# A nanobody against fission yeast C17G9.12c

The target was the CTO1 family protein C17G9.12c from Schizosaccharomyces pombe.

Target sequence: MLYIVDFDETITTYDTIHLLAEAVNKPEEWSVISDKYWQEYLAWREALPHSTTLTSYLPLLGGSRYLEEASIKRIEKSQYFSGLSEGALDNIVQLITLRAGFVEFINALVPDLRVSKTIFHVLSVNWSARVIEQTLLHHTDLTADLLCVHANDFDFDTSTNTTNGRILARNASSLLMNSTDKVREFRRIVQTDAVSSPLNVVYIGDSPTDFGCLQISPISILMRSNQKYYDILSRFEDVQLVDISEFPVQKAVPGKKIIYTCSDWCAIQKAFLA

Starting nanobody, numbered sequentially along the chain: EVQLVESGGGLVQPGGSLRLSCAASGFTVSSNYMSWVRQAPGKGLEWIGRIYTSGSTSYNPSLKSLVTISRDNSKNTLYLQMNSLRAEDTATYYCARSQWYRMGSDYWGQGTTVTVSS

Predicted complex (target, then binder):
Amino acid sequence: MLYIVDFDETITTYDTIHLLAEAVNKPEEWSVISDKYWQEYLAWREALPHSTTLTSYLPLLGGSRYLEEASIKRIEKSQYFSGLSEGALDNIVQLITLRAGFVEFINALVPDLRVSKTIFHVLSVNWSARVIEQTLLHHTDLTADLLCVHANDFDFDTSTNTTNGRILARNASSLLMNSTDKVREFRRIVQTDAVSSPLNVVYIGDSPTDFGCLQISPISILMRSNQKYYDILSRFEDVQLVDISEFPVQKAVPGKKIIYTCSDWCAIQKAFLA
Amino acid sequence: EVQLVESGGGLVQPGGSLRLSCAASGFTVSSNYMSWVRQAPGKGLEWIGRIYTSGSTSYNPSLKSLVTISRDNSKNTLYLQMNSLRAEDTATYYCARSQWYRMGSDYWGQGTTVTVSS
Repeated sequence: MLYIVDFDETITTYDTIHLLAEAVNKPEEWSVISDKYWQEYLAWREALPHSTTLTSYLPLLGGSRYLEEASIKRIEKSQYFSGLSEGALDNIVQLITLRAGFVEFINALVPDLRVSKTIFHVLSVNWSARVIEQTLLHHTDLTADLLCVHANDFDFDTSTNTTNGRILARNASSLLMNSTDKVREFRRIVQTDAVSSPLNVVYIGDSPTDFGCLQISPISILMRSNQKYYDILSRFEDVQLVDISEFPVQKAVPGKKIIYTCSDWCAIQKAFLA
Repeated sequence: EVQLVESGGGLVQPGGSLRLSCAASGFTVSSNYMSWVRQAPGKGLEWIGRIYTSGSTSYNPSLKSLVTISRDNSKNTLYLQMNSLRAEDTATYYCARSQWYRMGSDYWGQGTTVTVSS
């Protein structure tokens, strides 16, 4: 089994990017940056046309690129994230809580990960691949050789051994900002690992940035972090939502993509590892 | 599960005051950036203000003299105090948990309706 898994609100209980901003502890500077993004986001969201299918909705989500790029450029221009030490980033790990059943699930996979029967990737729009890696290494039996994180990361100034204010792609061809970027990197991961092994592919995510990967993955799981996202998917004519307890569905509705749903990792473990 | 439930809307006379509440569950209000947003009938969304994890606030300049955002951490509840209400303040009022620096991190309540009419 090839697992490709989102981080924030899929592995974690809550979004963790705000913890990165708080580690800098300059709330007035951060408010200027975040208020500008909010204004752009509201304008973009107000202009979204109605969609009745996931297939027609995904290009609309891709239209967010300009505002996501503007946000990162604004952050870099301000130098907001300049001067963080590795220790400051590692301290954030202590503030992160994992969703119920994840530690048990991943620790049950470790024997198969070591012999390459299973492969585990994280695919995230998060800004710190380091925090993702340290969180997983700290809380689980994963070792660095068993984990591959595809996300953004802070660049370091080697002369000061602190962050230089830049956000760069890590284990990805370019920045990961939206659903289209995640689909690009999902395809790269599958092409590399599927060529090397006949593994079946599972994508697990929680939010609109995952919807493209949920559409194209052979096995797709929505972690129910937010009822709004479930409701959005449930209205699409080309989507069939099915509780993970019914995995595998023997009778799919023609023309519909099956997306399994769950609220925790205990349900995934019962479905896949029982 | 994350849930935001707004309350305290209703009919109020011009010049009156109203306090809206937003009860949160599934996360800690004081550990997140929280916002109030409104939508007047037939109009777009309008940001009212935000409270940061520090307790500092930021407001829409056009509303700054009319509104106050606060929270009660023991009740995990966000408040919007509105004063000197006018007919143009008639809207549906939403509270939101928002990280406002990337898509897919926001959550909105169902809203509460305020009608300002004599």

All structures and outcomes described here were computed predictions, not measurements.

## The binding loops and the target surface

The first mutant, R50K+G104Y, was by the model just as unlikely to bind as the starting nanobody. It exchanged one positive side chain for another in CDR2 and replaced a flexible CDR3 glycine with an aromatic ring. Neither protein could be placed reliably on the target, so there were no contacts to compare. The starting sequence remained the template, the best design so far and the basis for the next mutant.

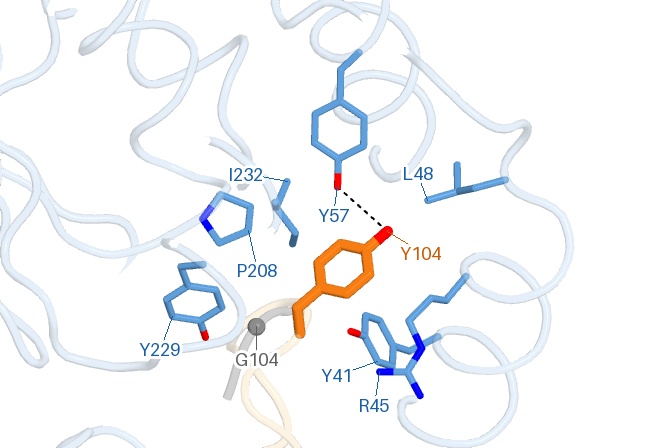
G104Y is shown near target Y41, L48 and Y229, with the old binder laid onto the new pose, the old side chain gray, the new one orange and target residues blue. Throughout, dashed lines are the polar contacts of just the one model drawn; the text goes by what most predictions agree on, which may be fewer bonds.

Q99T+D106I left the predicted chance of binding equally poor. Shortening a polar CDR3 side chain and replacing a nearby acid with a hydrophobic residue produced no well-defined complex, and both changes were dropped.

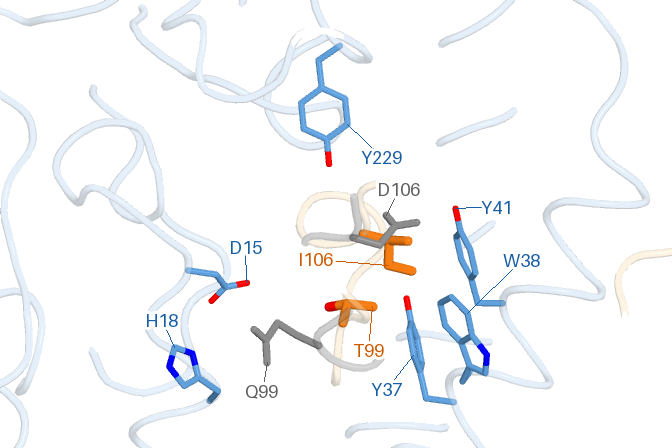
Q99T and D106I appear with target D15, W38, Y41 and Y229.

With N32Y+M103T, the model judged binding far more likely. A definite interface emerged. In CDR1, Y32 lay against target E9 and Y14, hydrogen bonding to E9 and the backbone of D15. In CDR3, T103 nestled among target Y41, W44 and S64 and formed hydrogen bonds to S64 and E68. Threonine offers both a methyl group and a hydroxyl, which plausibly suited this partly aromatic, partly polar site, although the contributions of the two changes could not be separated. This mutant became the template.

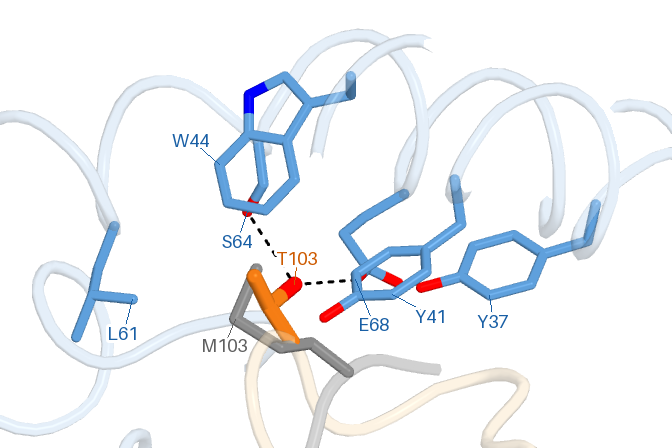
M103T is drawn among target Y41, W44, S64 and E68.

## CDR1 and the flanks of CDR3

Y32H+Q99H was far less likely to bind, by the model, and was discarded. In the template, Y32 had bonded to target E9 and D15, while Q99 only grazed target Y37 and W38. With histidines at both positions, the nanobody no longer had a reliable placement, which left it unclear which change was responsible.

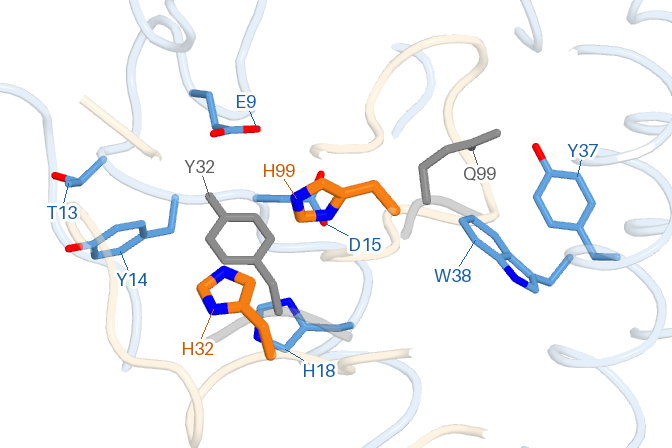
Y32H and Q99H are shown with target E9, Y14, D15 and W38.

Y32N+Q99M, at the same positions, made little difference to the modelled likelihood of binding. The restored N32 had no lasting contact with the target, whereas M99 came to rest against target D15. Either the tyrosine's hydrogen bonds were dispensable or the methionine made up for their loss. The template was kept.

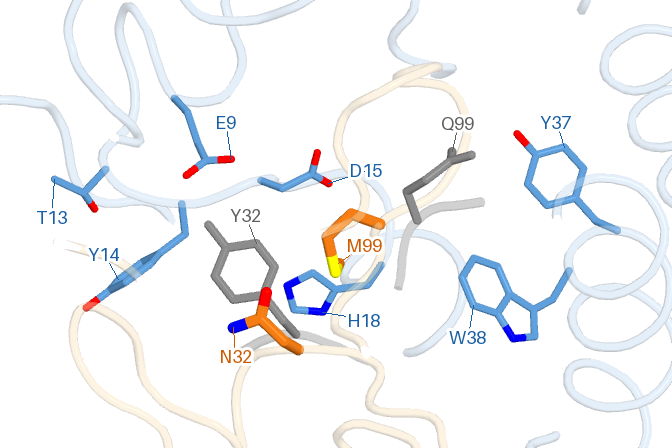
Y32N and Q99M appear near target E9, Y14, D15 and Y37.

Predicted binding became far less likely with Y32N+S105K. The template's S105, in CDR3, had used its backbone to hydrogen bond to target Y229, but the mutant gave no trustworthy complex. Because Y32N had just been tolerated, suspicion fell on lysine in this particular loop, though the absence of M99 could also have mattered. The mutant was set aside.

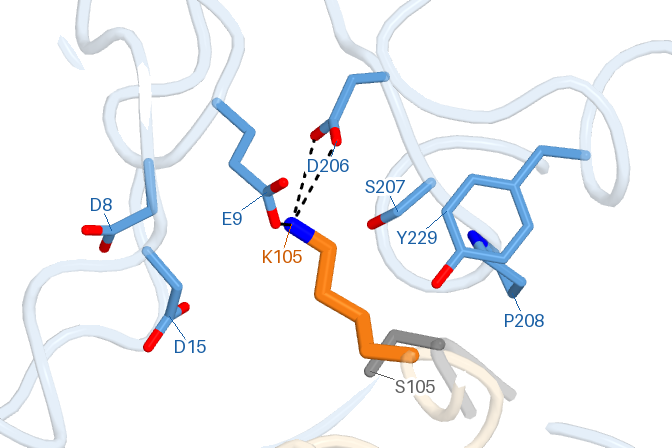
S105K is drawn with target E9, D15, D206 and Y229.

## CDR2 and the middle of CDR3

Y32N+S54K+S56R+K64Q+Y101F was more likely to bind, according to the model. Binder Y101 had hydrogen bonded to target D8 and D15 while touching I17, V125 and W127. Lacking the hydroxyl, F101 sat among target W30, S34, Y37, S71 and W127, a largely aromatic setting suited to a phenyl ring. In CDR2, where S56 had made no stable contact, the longer R56 reached target P27, formed a salt bridge with E28 and hydrogen bonded to S31. The backbone of binder G104 also gained a bond to target K228.

Binder N32 gave up the tyrosine's contacts, K54 lost the serine's faint touch on target E22, and framework position 64 stayed out of contact. R56 and F101 were therefore the likeliest contributors, although neither was tested alone. All five changes passed into the new template.

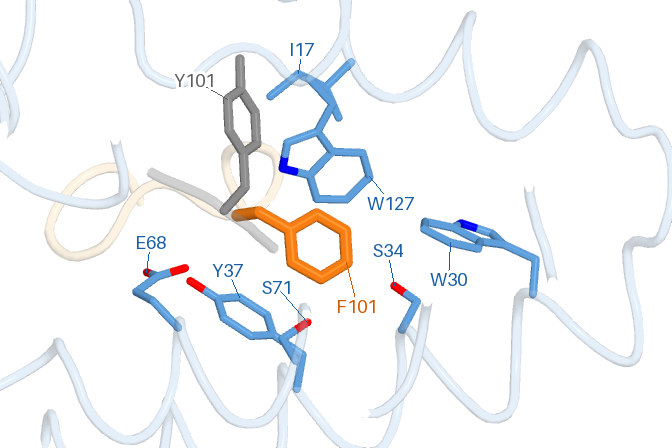
Y101F is shown among target W30, S34, Y37, S71 and W127.

## CDR3 and the acidic cluster

The model rated S98D+W100V+R102H+S105K about as likely to bind as the template. Binder R102 had formed salt bridges with target E9, D15 and D206; H102 gave these up and leaned on the hydrophobic target residues I17 and V125. Binder K105 now paired with E9 and D206 and took over the arginine's bond to the target D8 backbone. Lysine was thus tolerated here, perhaps because R102 had vacated the acidic cluster. Binder V100 traded the tryptophan's contacts with target D15, H18 and W30 for one with S34, while D98 touched target W38 as the serine had. The template stayed as it was.

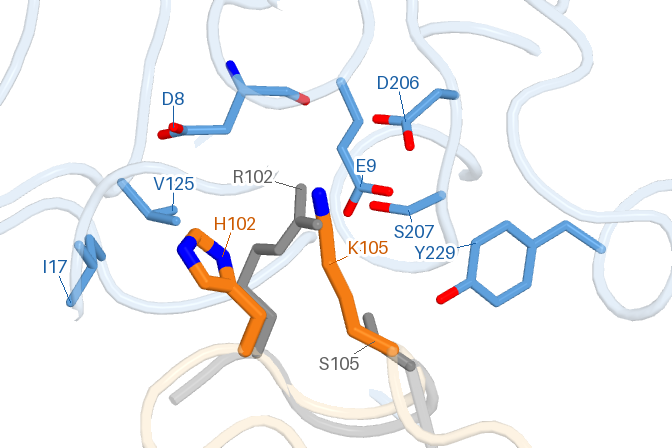
R102H and S105K appear with target E9, I17, V125 and D206.

S98D+R102H, without the other changes, also left the predicted chance of binding about level. Binder D98 again met target W38, and H102 again settled against target I17 and V125, this time with no K105 to replace the salt bridges. The arginine's ion pairs therefore seemed to bring little net benefit, possibly because burying charges carries a cost in lost hydration. This mutant was not adopted.

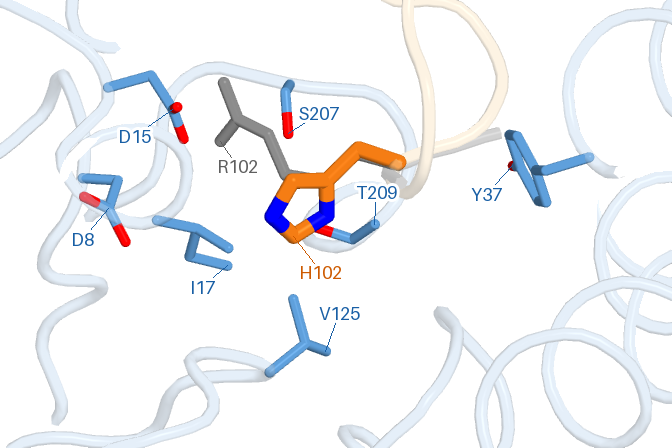
R102H is drawn near target D8, D15, I17 and V125.

## CDR3 and the aromatic surfaces

G104L was neither clearly more nor less likely to bind, by the model. Leucine preserved the glycine's backbone hydrogen bonds to target Y41 and K228 and added nonpolar contact with W44, L48 and P208. Losses elsewhere, including the bond from binder T103 to target S64, may have offset this. The site had room for a larger residue, but the template retained glycine.

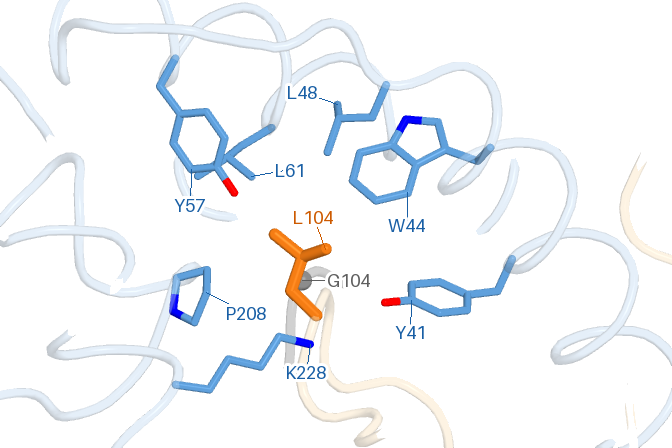
G104L is shown with target Y41, W44, L48 and P208.

S30D+F101S scarcely shifted the modelled prospect of binding and was not carried forward. Position 30 in CDR1 made no lasting contact as either residue. Binder S101 lost the phenyl ring's extensive packing and made a backbone hydrogen bond to target Y37, while binder R56 lost its salt bridge to target E28. New contacts from binder Y33 to target H18 and binder Y52 to target W30 may have compensated. A ring at 101 was apparently not essential.

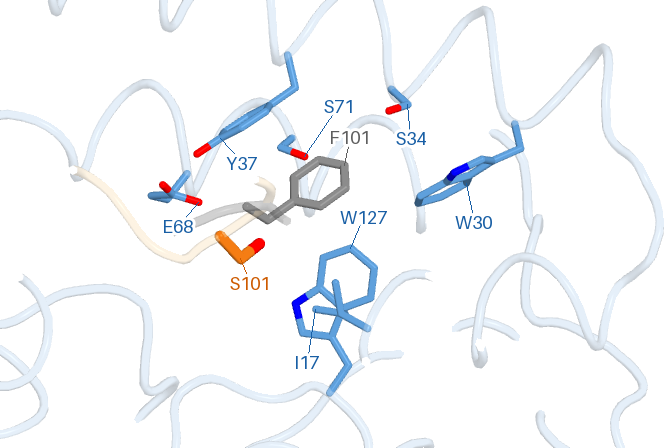
F101S appears among target W30, S34, Y37 and W127.

For S98D+F101S, binding was predicted to be slightly more likely. Of the ring's former partners, S101 kept only target W127, and D98 stayed against target W38. Binder Y33 gained contact with target H18. These contacts did not readily explain the small gain, and each change had already appeared in a mutant of neutral effect. The pair entered the template.

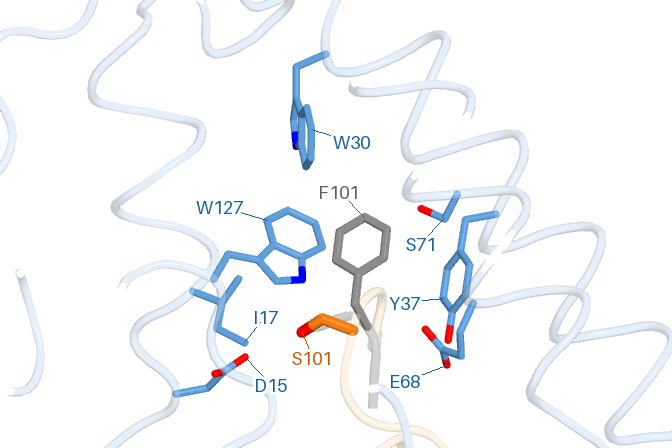
F101S is drawn with target I17, W30, Y37 and W127.

Q64K+W100V+S101A+R102F+S105K was slightly more likely to bind than that template, by the model. Where R102 had paired with target E9 and D206, F102 fitted against target I17, V125, N126 and W127, and its backbone hydrogen bonded to Y37 and E68. Binder K105 formed a salt bridge with target D15 and kept the backbone bond to Y229.

The smaller V100 retained target I17 and W30 and added S34, but let go of H18, Y37 and W127. Binder A101 still touched W127, and the restored framework K64 had no stable partner. One reading was that the loop had divided its labor, with a ring at 102 for the hydrophobic patch and a charge at 105 for the acids, although no change was isolated. This mutant became the template.

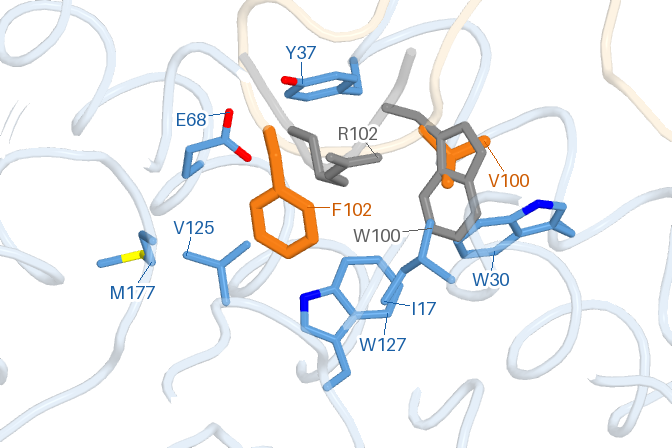
R102F and W100V are shown with target I17, W30, V125 and W127.

T103W left the computed likelihood of binding essentially unchanged. Tryptophan kept the threonine's contacts with target Y41, W44 and S64 and extended to L61 and P208, but binder Q99 and G104 lost interactions with target Y41. As at position 104, added bulk brought no net gain, and the template kept T103.

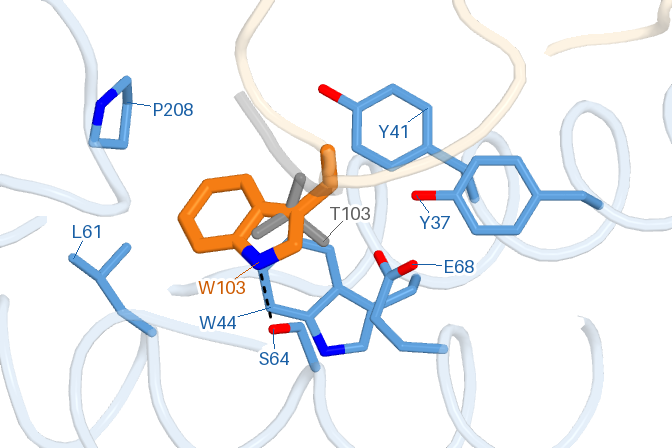
T103W appears among target Y41, W44, L61, S64 and P208.

The model found Q99Y+K105H far less likely to bind. Binder Q99 had rested on target W38 and Y41, whereas Y99 lay against E9 and D15. Binder H105, probably mostly uncharged, lost the lysine's salt bridge to target D15 and lay by P208 and Y229. Binder T103 also came away from target W44 and S64, suggesting that the loop as a whole had shifted. Neither change could be blamed alone, and both were rejected.

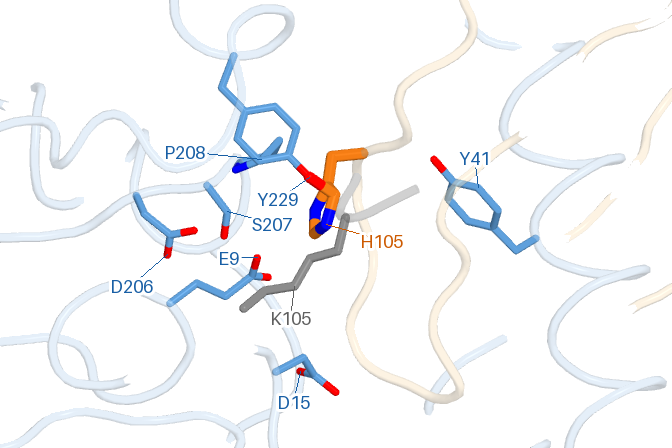
K105H is drawn with target D15, Y41, P208 and Y229.

## The interface as a whole

The best design was the last template, which differed from the start by S54K+S56R+S98D+W100V+Y101A+R102F+M103T+S105K. It was predicted to be far more likely to bind than the starting nanobody, with a confidently modelled interface.

Final sequence: EVQLVESGGGLVQPGGSLRLSCAASGFTVSSNYMSWVRQAPGKGLEWIGRIYTKGRTSYNPSLKSLVTISRDNSKNTLYLQMNSLRAEDTATYYCARDQVAFTGKDYWGQGTTVTVSS

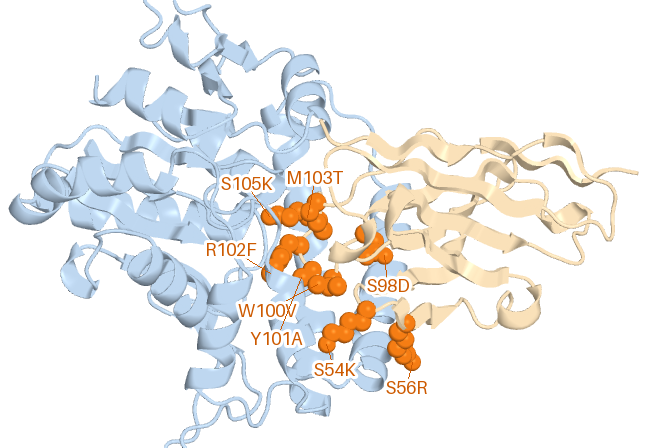
The final complex is shown with the target pale blue, the binder pale orange and the side chains that differ from the start as orange spheres.

The predictions favored a CDR3 with compact residues at 100 and 101, a phenyl ring at 102 against target I17, V125 and W127, threonine at 103 beside target Y41 and W44, and lysine at 105 near target D15. Binder D106 added salt bridges to target R45 and K228. Around this loop, binder Y33 and T53 bonded to target E22, R50 and Y52 engaged target S34 and D35, and a long arginine at 56 reached target P27 and E28. Framework V37, W47 and W108 covered the hydrophobic surface around target W38 and L42, although these positions were never varied.

Extra bulk at 103 or 104 earned nothing in the model, and neither a ring at 101 nor an arginine at 102 was required. The combinations to avoid were Y32H+Q99H, Q99Y+K105H, and Y32N+S105K in a loop still carrying R102. By inference, the predictions favored keeping rings out of position 99 and offering the target's acidic cluster a positive side chain from either 102 or 105, rather than both.